# Designing a minibinder for an MmcQ/YjbR family protein

This site asks a binder to handle charge and hydrophobic surface together. Lysines and arginines share it with two aspartates, while methionines and aromatic rings offer nonpolar surface to bury. Covering that surface risks stripping water from charged groups and loop backbone without giving them new partners.

The target is an MmcQ/YjbR family DNA-binding protein from Xanthomonadales: MDQTTLHAWLDPLPGVSHDIKWQDDLVYMVAGKMFAVYCFQGKNHGQISFKVEETRFLELTDQPHVIPAPYMARAHWVSVLPSAAWSPAEFKKVLLHAYQLVRARLPKKTQRELGAN

The starting design is a 94-residue minibinder: GPEGKSVTLNLDGSVTIEDDPDAPPPSENPSLAKLEKEFKKFSAEVVKPPARGLIEFLDALIDPDALDKKDLINVILDMLEALEKRYRRVRIPV

Predicted structure:
Amino acid sequence: MDQTTLHAWLDPLPGVSHDIKWQDDLVYMVAGKMFAVYCFQGKNHGQISFKVEETRFLELTDQPHVIPAPYMARAHWVSVLPSAAWSPAEFKKVLLHAYQLVRARLPKKTQRELGAN
Amino acid sequence: GPEGKSVTLNLDGSVTIEDDPDAPPPSENPSLAKLEKEFKKFSAEVVKPPARGLIEFLDALIDPDALDKKDLINVILDMLEALEKRYRRVRIPV
């Protein structure tokens, strides 16, 4: 995974923006609410963190190289370590789902402004 | 649930964590080392013990506007729990 691939997948989604936060992190947001974080440098380089459904949190964190995201476990974020053997398709699926989860929690007016998809 | 917690930031800078049956149970924080690093970095760079210190700390570590209120409260709980476990008796200057 790298920044170029993430930009190609996520930047076209309605309402998505990105920003650099906390020195090392590329943060993806929908209408200003973050749904995915990629650590692009430093100690945790390559780590990808994202929002998951509460009902899937334990299932995902039972997998090798998938942990509760630091300080965000109660919010049901997970982190996939760079040592994980996940395919690009697996990453795209969970990141698009994280986008939908956060979008669905936006005010209804905002969701309508972003469109059906 | 019976393991749910609520958190109060007191005016003297102390943090009170109490059982709250209406709050979800706290989850164990998976990484204390990152919180310690950011806390020490924040303390060295901001260096003011006034009452606003916790809010400035959270703003430097988390973007509170980038999370909805439920998720923000849960993140604050994870961070405070990690600090309480690490320091046993932490007085957070506010």

Every structure and every shift in binding described here comes from computation, with no confirmation by experiment. Each step alters the parent sequence, meaning the best design so far, and is compared with it.

At the start, the binder's loop from Leu61 to Asp68 runs past target Lys21, Trp22, Lys33 and Met34. The binder's third helix follows, meeting target Lys51, Arg105 and the loop from Tyr71 to Ala75.

## The first helix and the loop before the third

Isoleucine in place of Leu32 and glutamine in place of Lys34, both in the binder's first helix, leave predicted binding about the same. Leu32 only grazes target Tyr71, and neither Lys34 nor the new residues hold a lasting contact. The pose shifts, but the parent sequence stays.

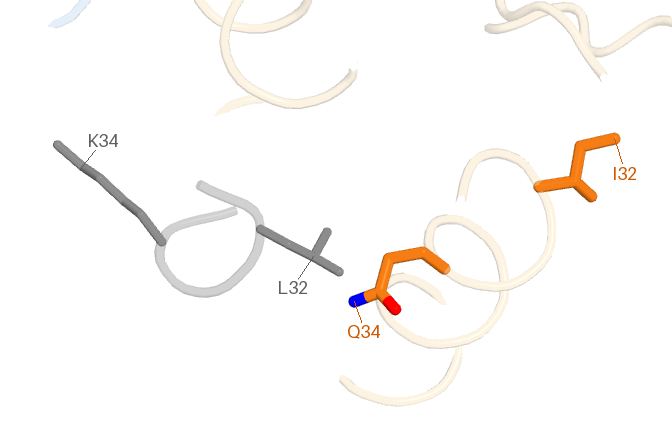
Isoleucine and glutamine in place of binder Leu32 and Lys34, with old side chains gray, new ones orange and no target residue (blue in close-ups) near enough to draw. Dashes in these pictures mark polar contacts in a single prediction; some don't hold up in repeat predictions, and the text doesn't count them.

Arginine in place of Leu67, in the loop before the third helix, gives a poorer predicted binder. Leucine rests against target Met72, whereas the variant cannot be placed with confidence. A charged group is probably a bad substitute in this nonpolar contact.

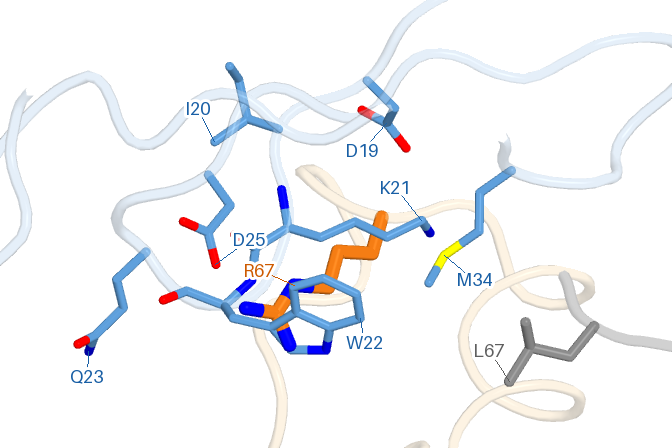
Arginine in place of binder Leu67, overlaid on the earlier pose near target Lys21, Trp22, Asp25 and Met34.

## Aspartates in the third helix and the adjoining loop

Valine in place of Asp78, in the binder's third helix, is predicted to destabilize the complex. The aspartate lies against target Tyr71 and Arg74, hydrogen-bonds to the backbone of Ala73 and Arg74, and forms a salt bridge with Arg74. Valine can supply none of the polar interactions, which may be why no reliable pose emerges.

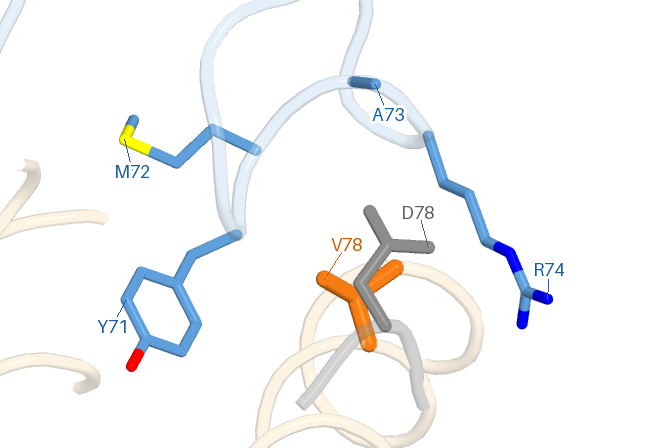
Valine in place of binder Asp78, beside target Tyr71, Met72, Ala73 and Arg74.

With proline in place of Asp63 in its loop, the binder is inferior by the score. The parent's salt bridge to target Lys21 becomes impossible, and the pose is uncertain. Either the missing charge or proline's restricted backbone could be responsible.

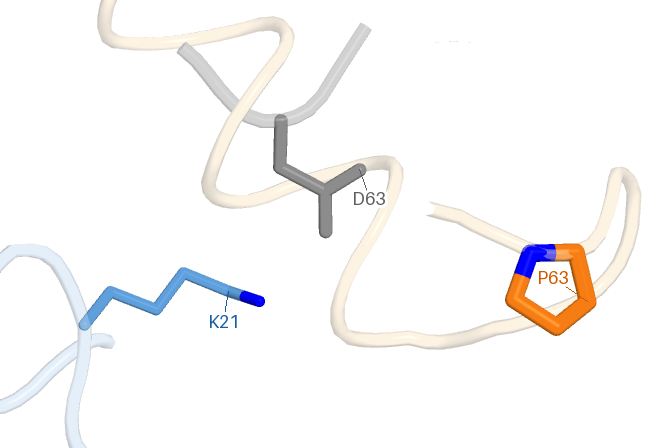
Proline in place of binder Asp63, overlaid on the earlier pose near target Lys21.

Glutamine in place of loop residue Ser27, together with arginine in place of Asp78, makes the design less likely to bind, by the model. Ser27 has no persistent target contact, and the variant finds no convincing pose. Arginine would bring positive charge toward target Arg74, a plausible cause, although this step does not separate the two changes.

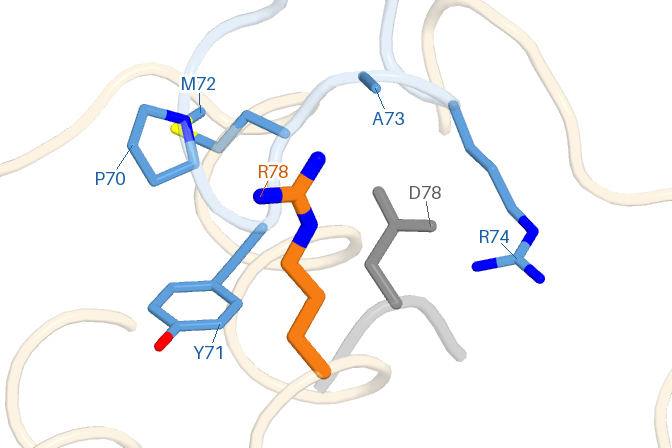
Arginine in place of binder Asp78, overlaid on the earlier pose beside target Pro70 through Arg74.

Tryptophan in place of Asp78 yields a poorer predicted binder, with no dependable placement. The large ring offers packing surface but cannot accept hydrogen bonds as a carboxylate does, so bulk seems no compensation here. The starting design remains the parent sequence.

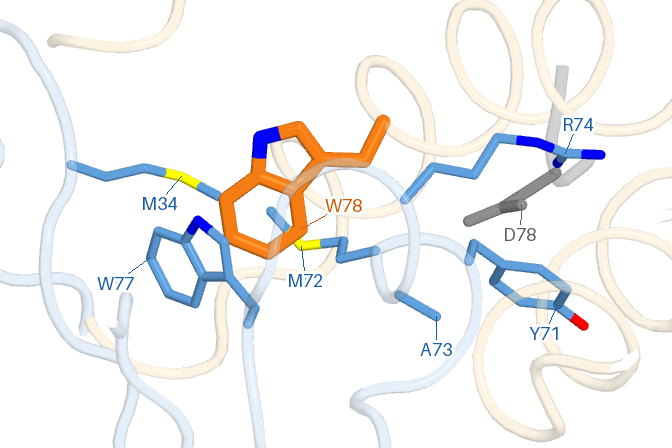
Tryptophan in place of binder Asp78, overlaid on the earlier pose among target Met34, Tyr71 through Arg74, and Trp77.

## Around the target's Pro70 to Ala75 loop

Phenylalanine in place of Asn29, in the loop before the binder's first helix, is predicted to stabilize the complex. Asparagine makes no lasting contact, while the ring settles against target Pro70 and Met72, plausibly burying nonpolar surface. The pose also shifts, bringing binder Val7 onto target Ile20 and binder Leu9 onto target His18 and Leu26, so the benefit may not be wholly local. Phe29 enters the parent sequence.

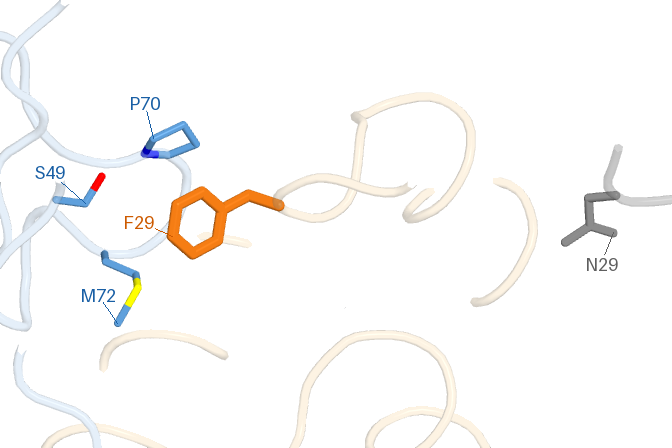
Phenylalanine in place of binder Asn29 near target Ser49, Pro70 and Met72, with the old binder overlaid on the new pose.

Asparagine in place of Asp78 is far inferior by the score. In this parent, the aspartate keeps its earlier contacts and also hydrogen-bonds to the backbone of target Met72, while the variant has no trustworthy pose. Asparagine is nearly the same size but is neutral and trades an acceptor oxygen for a donor group, suggesting that the carboxylate itself matters.

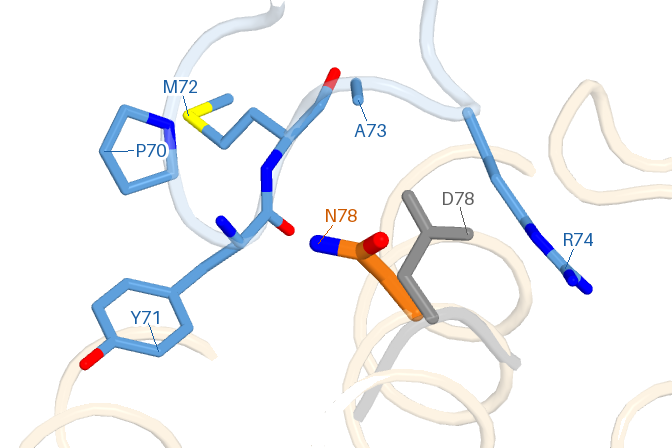
Asparagine in place of binder Asp78, beside target Pro70 through Arg74.

Tryptophan in place of Phe29 and glutamate in place of Asp78 make a much poorer predicted binder. With the pose uncertain, neither the packing against target Pro70 and Met72 nor the aspartate's polar network can be traced. Glutamate keeps the charge but may reach too far, and tryptophan may be too large; the blame cannot be divided.

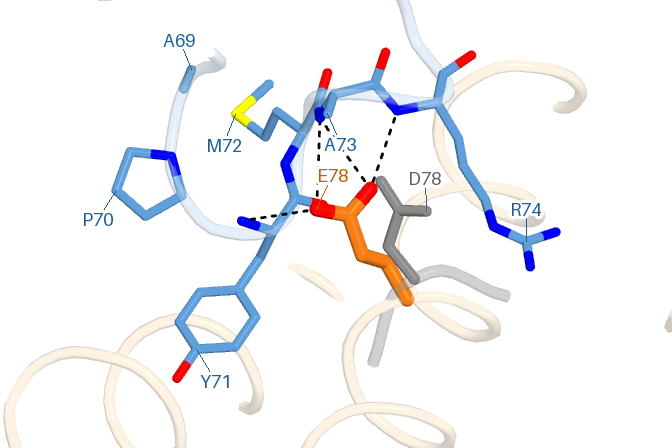
Glutamate in place of binder Asp78, beside target Ala69 through Arg74.

Glycine in place of Pro30 and proline in place of Ala66, both in binder loops, are predicted to destabilize the complex. In the parent, Pro30 lies against target Tyr71 and bonds to it through the backbone, while Ala66 touches target Met34 and shares a backbone-to-backbone hydrogen bond with it. The variant has no settled pose. Glycine adds flexibility and proline lacks an amide hydrogen, so either could upset these arrangements.

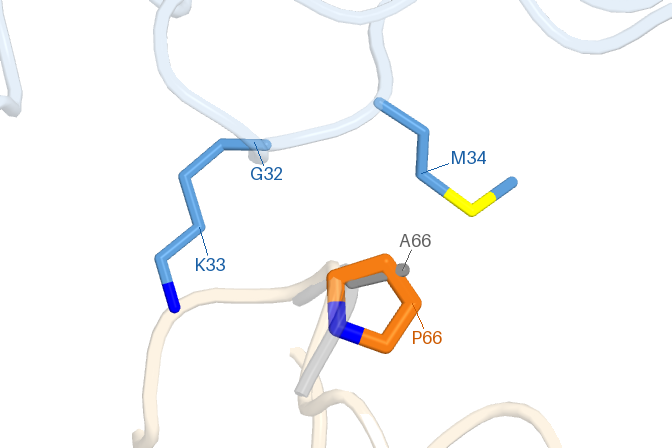
Proline in place of binder Ala66, beside target Gly32, Lys33 and Met34.

## The target's arginines and the Trp22 patch

Phenylalanine in place of Leu32 in the first helix, with glutamate in place of Lys70 in the third, makes the design far more likely to bind, by the model. Binder Leu32 has a backbone hydrogen bond to target Tyr71, whereas Phe32 lies against target Arg74. Binder Lys70 merely brushes target Arg105, whereas Glu70 forms a salt bridge with it.

Both the aromatic contact and the switch from like to opposite charges could contribute. The pose moves too: binder Leu58 and Ala60 now meet target Tyr71, binder Leu61 rests on target Trp22, and the contacts of binder Val7 and Leu9 disappear. Both changes are carried forward.

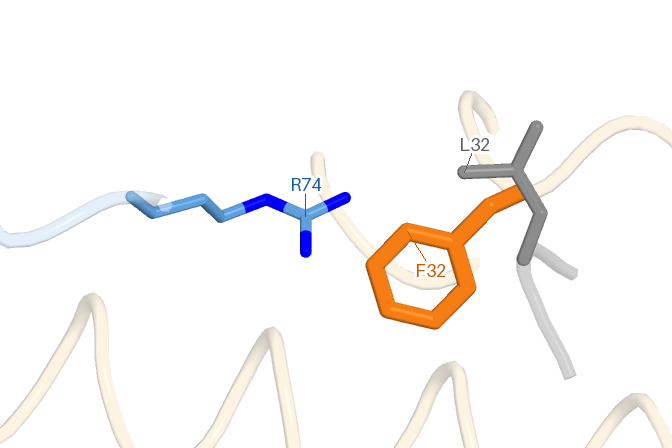
Phenylalanine in place of binder Leu32 near target Arg74, with the old binder overlaid on the new pose.

Lysine in place of Leu61 in the binder's loop, plus tyrosine in place of Asn74 in its third helix, is superior by the score. Lysine keeps the contact with target Trp22 and adds salt bridges to target Asp24 and Asp25, as suits a hydrocarbon stem with a charged tip. Tyrosine gives up asparagine's hydrogen bond to the backbone of target Arg74 but still covers that residue and Ala75.

Elsewhere, binder Asp63 gains packing with target Trp22 and binder Leu67 with target Met72, while binder Ile62 leaves target Tyr71. The new salt bridges are an appealing explanation, but neither change is tested alone. Both join the parent sequence.

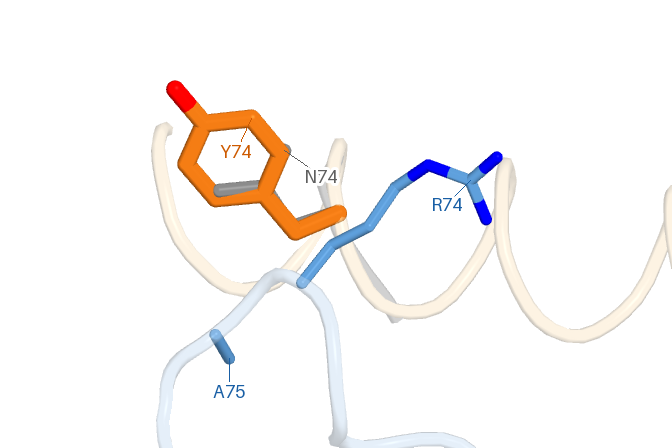
Tyrosine in place of binder Asn74, beside target Arg74 and Ala75.

Leucine in place of Glu70 and alanine in place of Asp71, neighbors in the binder's third helix, are predicted to destabilize the complex greatly. Both acids pair with target Arg105, and Asp71 also pairs with target Lys51 and touches Ala75. The variant cannot be reliably positioned, probably because these salt bridges are gone, though each acid's share is unknown.

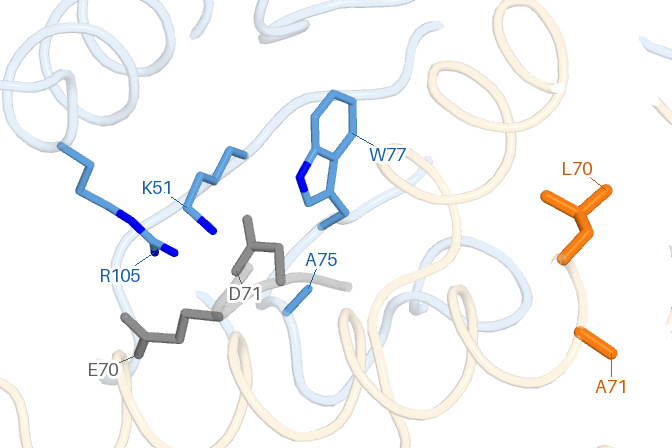
Leucine and alanine in place of binder Glu70 and Asp71, overlaid on the earlier pose near target Lys51, Ala75, Trp77 and Arg105.

## Side chains facing the target's methionines, Trp22 and Arg74

Tyrosine in place of loop residue Leu67 and valine in place of Ala82 in the third helix come out about level by the score. Tyrosine keeps leucine's packing against target Met34 and Met72 and reaches Trp77, but lacks its backbone hydrogen bond to target Lys33. Valine touches target Tyr71 as alanine does. Binder Ile62 regains that tyrosine, while binder Lys61 loses its bridge to target Asp24 and binder Asp63 its packing against target Lys21. Gains and losses may cancel, and neither change is kept.

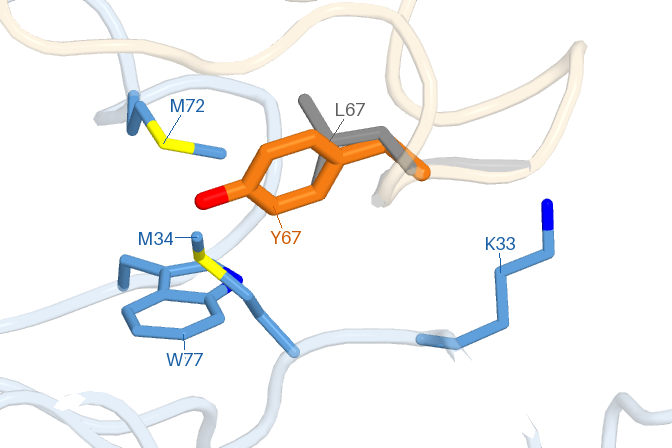
Tyrosine in place of binder Leu67, among target Lys33, Met34, Met72 and Trp77.

Arginine in place of Lys61, with asparagine in place of Glu81 in the third helix, gives a comparable predicted binder. Arginine reproduces lysine's contacts with target Trp22, Asp24 and Asp25. Asparagine hardly reaches target Arg74, with which glutamate forms a salt bridge. That bridge seems dispensable, unless the other change masks its loss. The parent sequence is retained.

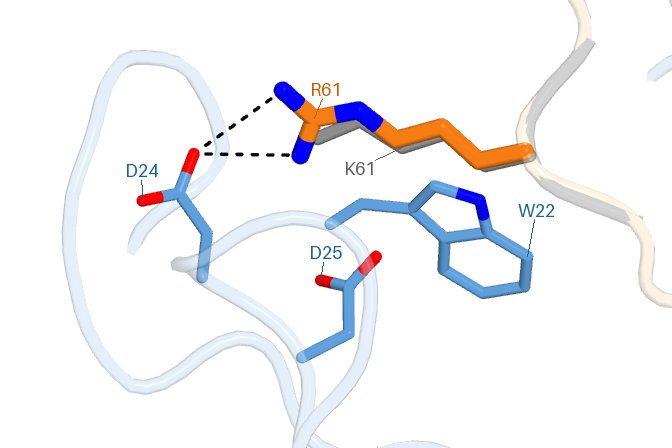
Arginine in place of binder Lys61, beside target Trp22, Asp24 and Asp25.

With leucine in place of Lys61 and glutamine in place of Leu67, the design is much less likely to bind, by the model. No clear pose remains. Leucine cannot form lysine's salt bridges to target Asp24 and Asp25, and glutamine puts a polar amide where the parent meets target Met34 and Met72. Earlier parents hold a pose with Leu61, which casts suspicion on glutamine without isolating it.

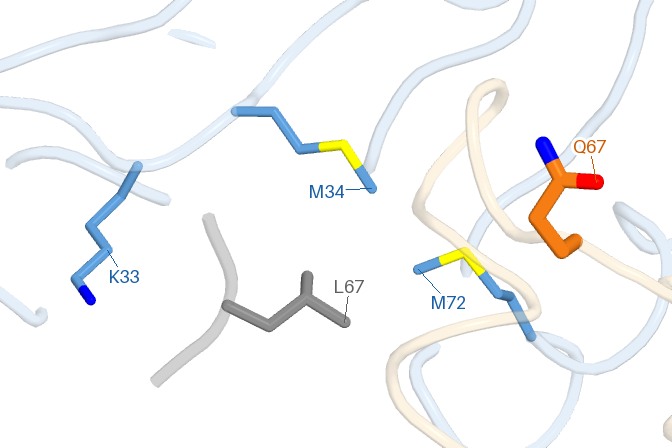
Glutamine in place of binder Leu67, overlaid on the earlier pose near target Lys33, Met34 and Met72.

Phenylalanine in place of binder Tyr74 leaves the predicted stability of the complex essentially unchanged. Either ring covers target Arg74 and Ala75, so the hydroxyl appears to add little. Binder Leu67 loses its backbone hydrogen bond to target Lys33 at no evident cost, and the parent sequence keeps tyrosine.

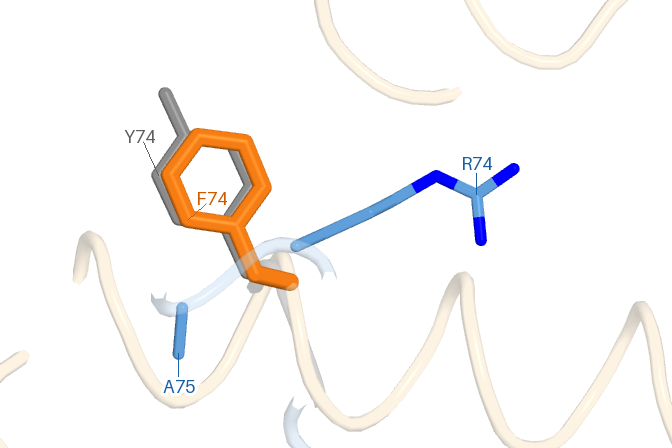
Phenylalanine in place of binder Tyr74, beside target Arg74 and Ala75.

## The interface as a whole

The best design carries Phe29, Phe32, Lys61, Glu70 and Tyr74. It is a far better predicted binder than the starting design, and its interface is modelled with confidence.

Its sequence is: GPEGKSVTLNLDGSVTIEDDPDAPPPSEFPSFAKLEKEFKKFSAEVVKPPARGLIEFLDAKIDPDALDKEDLIYVILDMLEALEKRYRRVRIPV

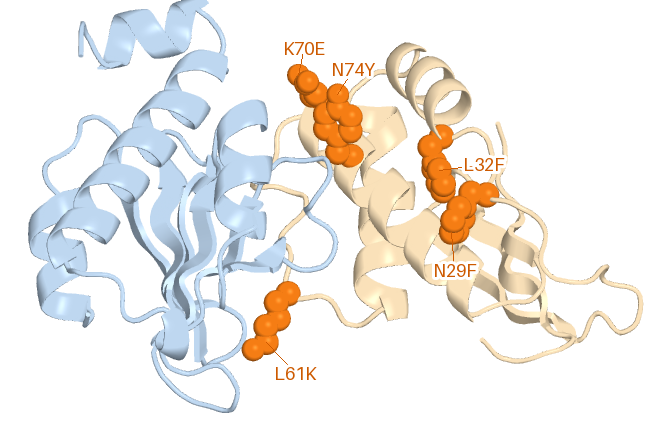
The whole final complex, with the target pale blue, the binder pale orange and side chains that differ from the start as orange spheres.

The predictions favor an acidic binder face opposite the target's basic residues. Binder Asp78 engages both target Arg74 and the adjacent loop backbone, and every variant replacing it fares worse, although glutamate and arginine are tried only alongside other changes. Binder Asp68, Glu70 and Asp71 pair with target Arg105, with Asp71 also reaching target Lys51, while binder Asp63 pairs with target Lys21. At binder position 61 the preferred charge appears to reverse, with either lysine or arginine spanning target Trp22, Asp24 and Asp25.

Around these charges, the predictions favor hydrophobic cover: leucine or possibly tyrosine at binder position 67 for the target's methionines, and aromatic rings at binder positions 32 and 74 for target Arg74, though each ring arrives with a second change. Binder Leu58, Ala60, Met79 and Ala82 lie against target Tyr71. Binder Phe29 helps when introduced, but is not among the final contacts, so its continuing role is unclear.

By the model, the things to avoid in the binder are replacing Asp78, removing the acids at positions 70 and 71 together, and putting proline at 63 or arginine at 67. Proline at 66 and glutamine at 67 are also suspect, on the weaker evidence of paired changes.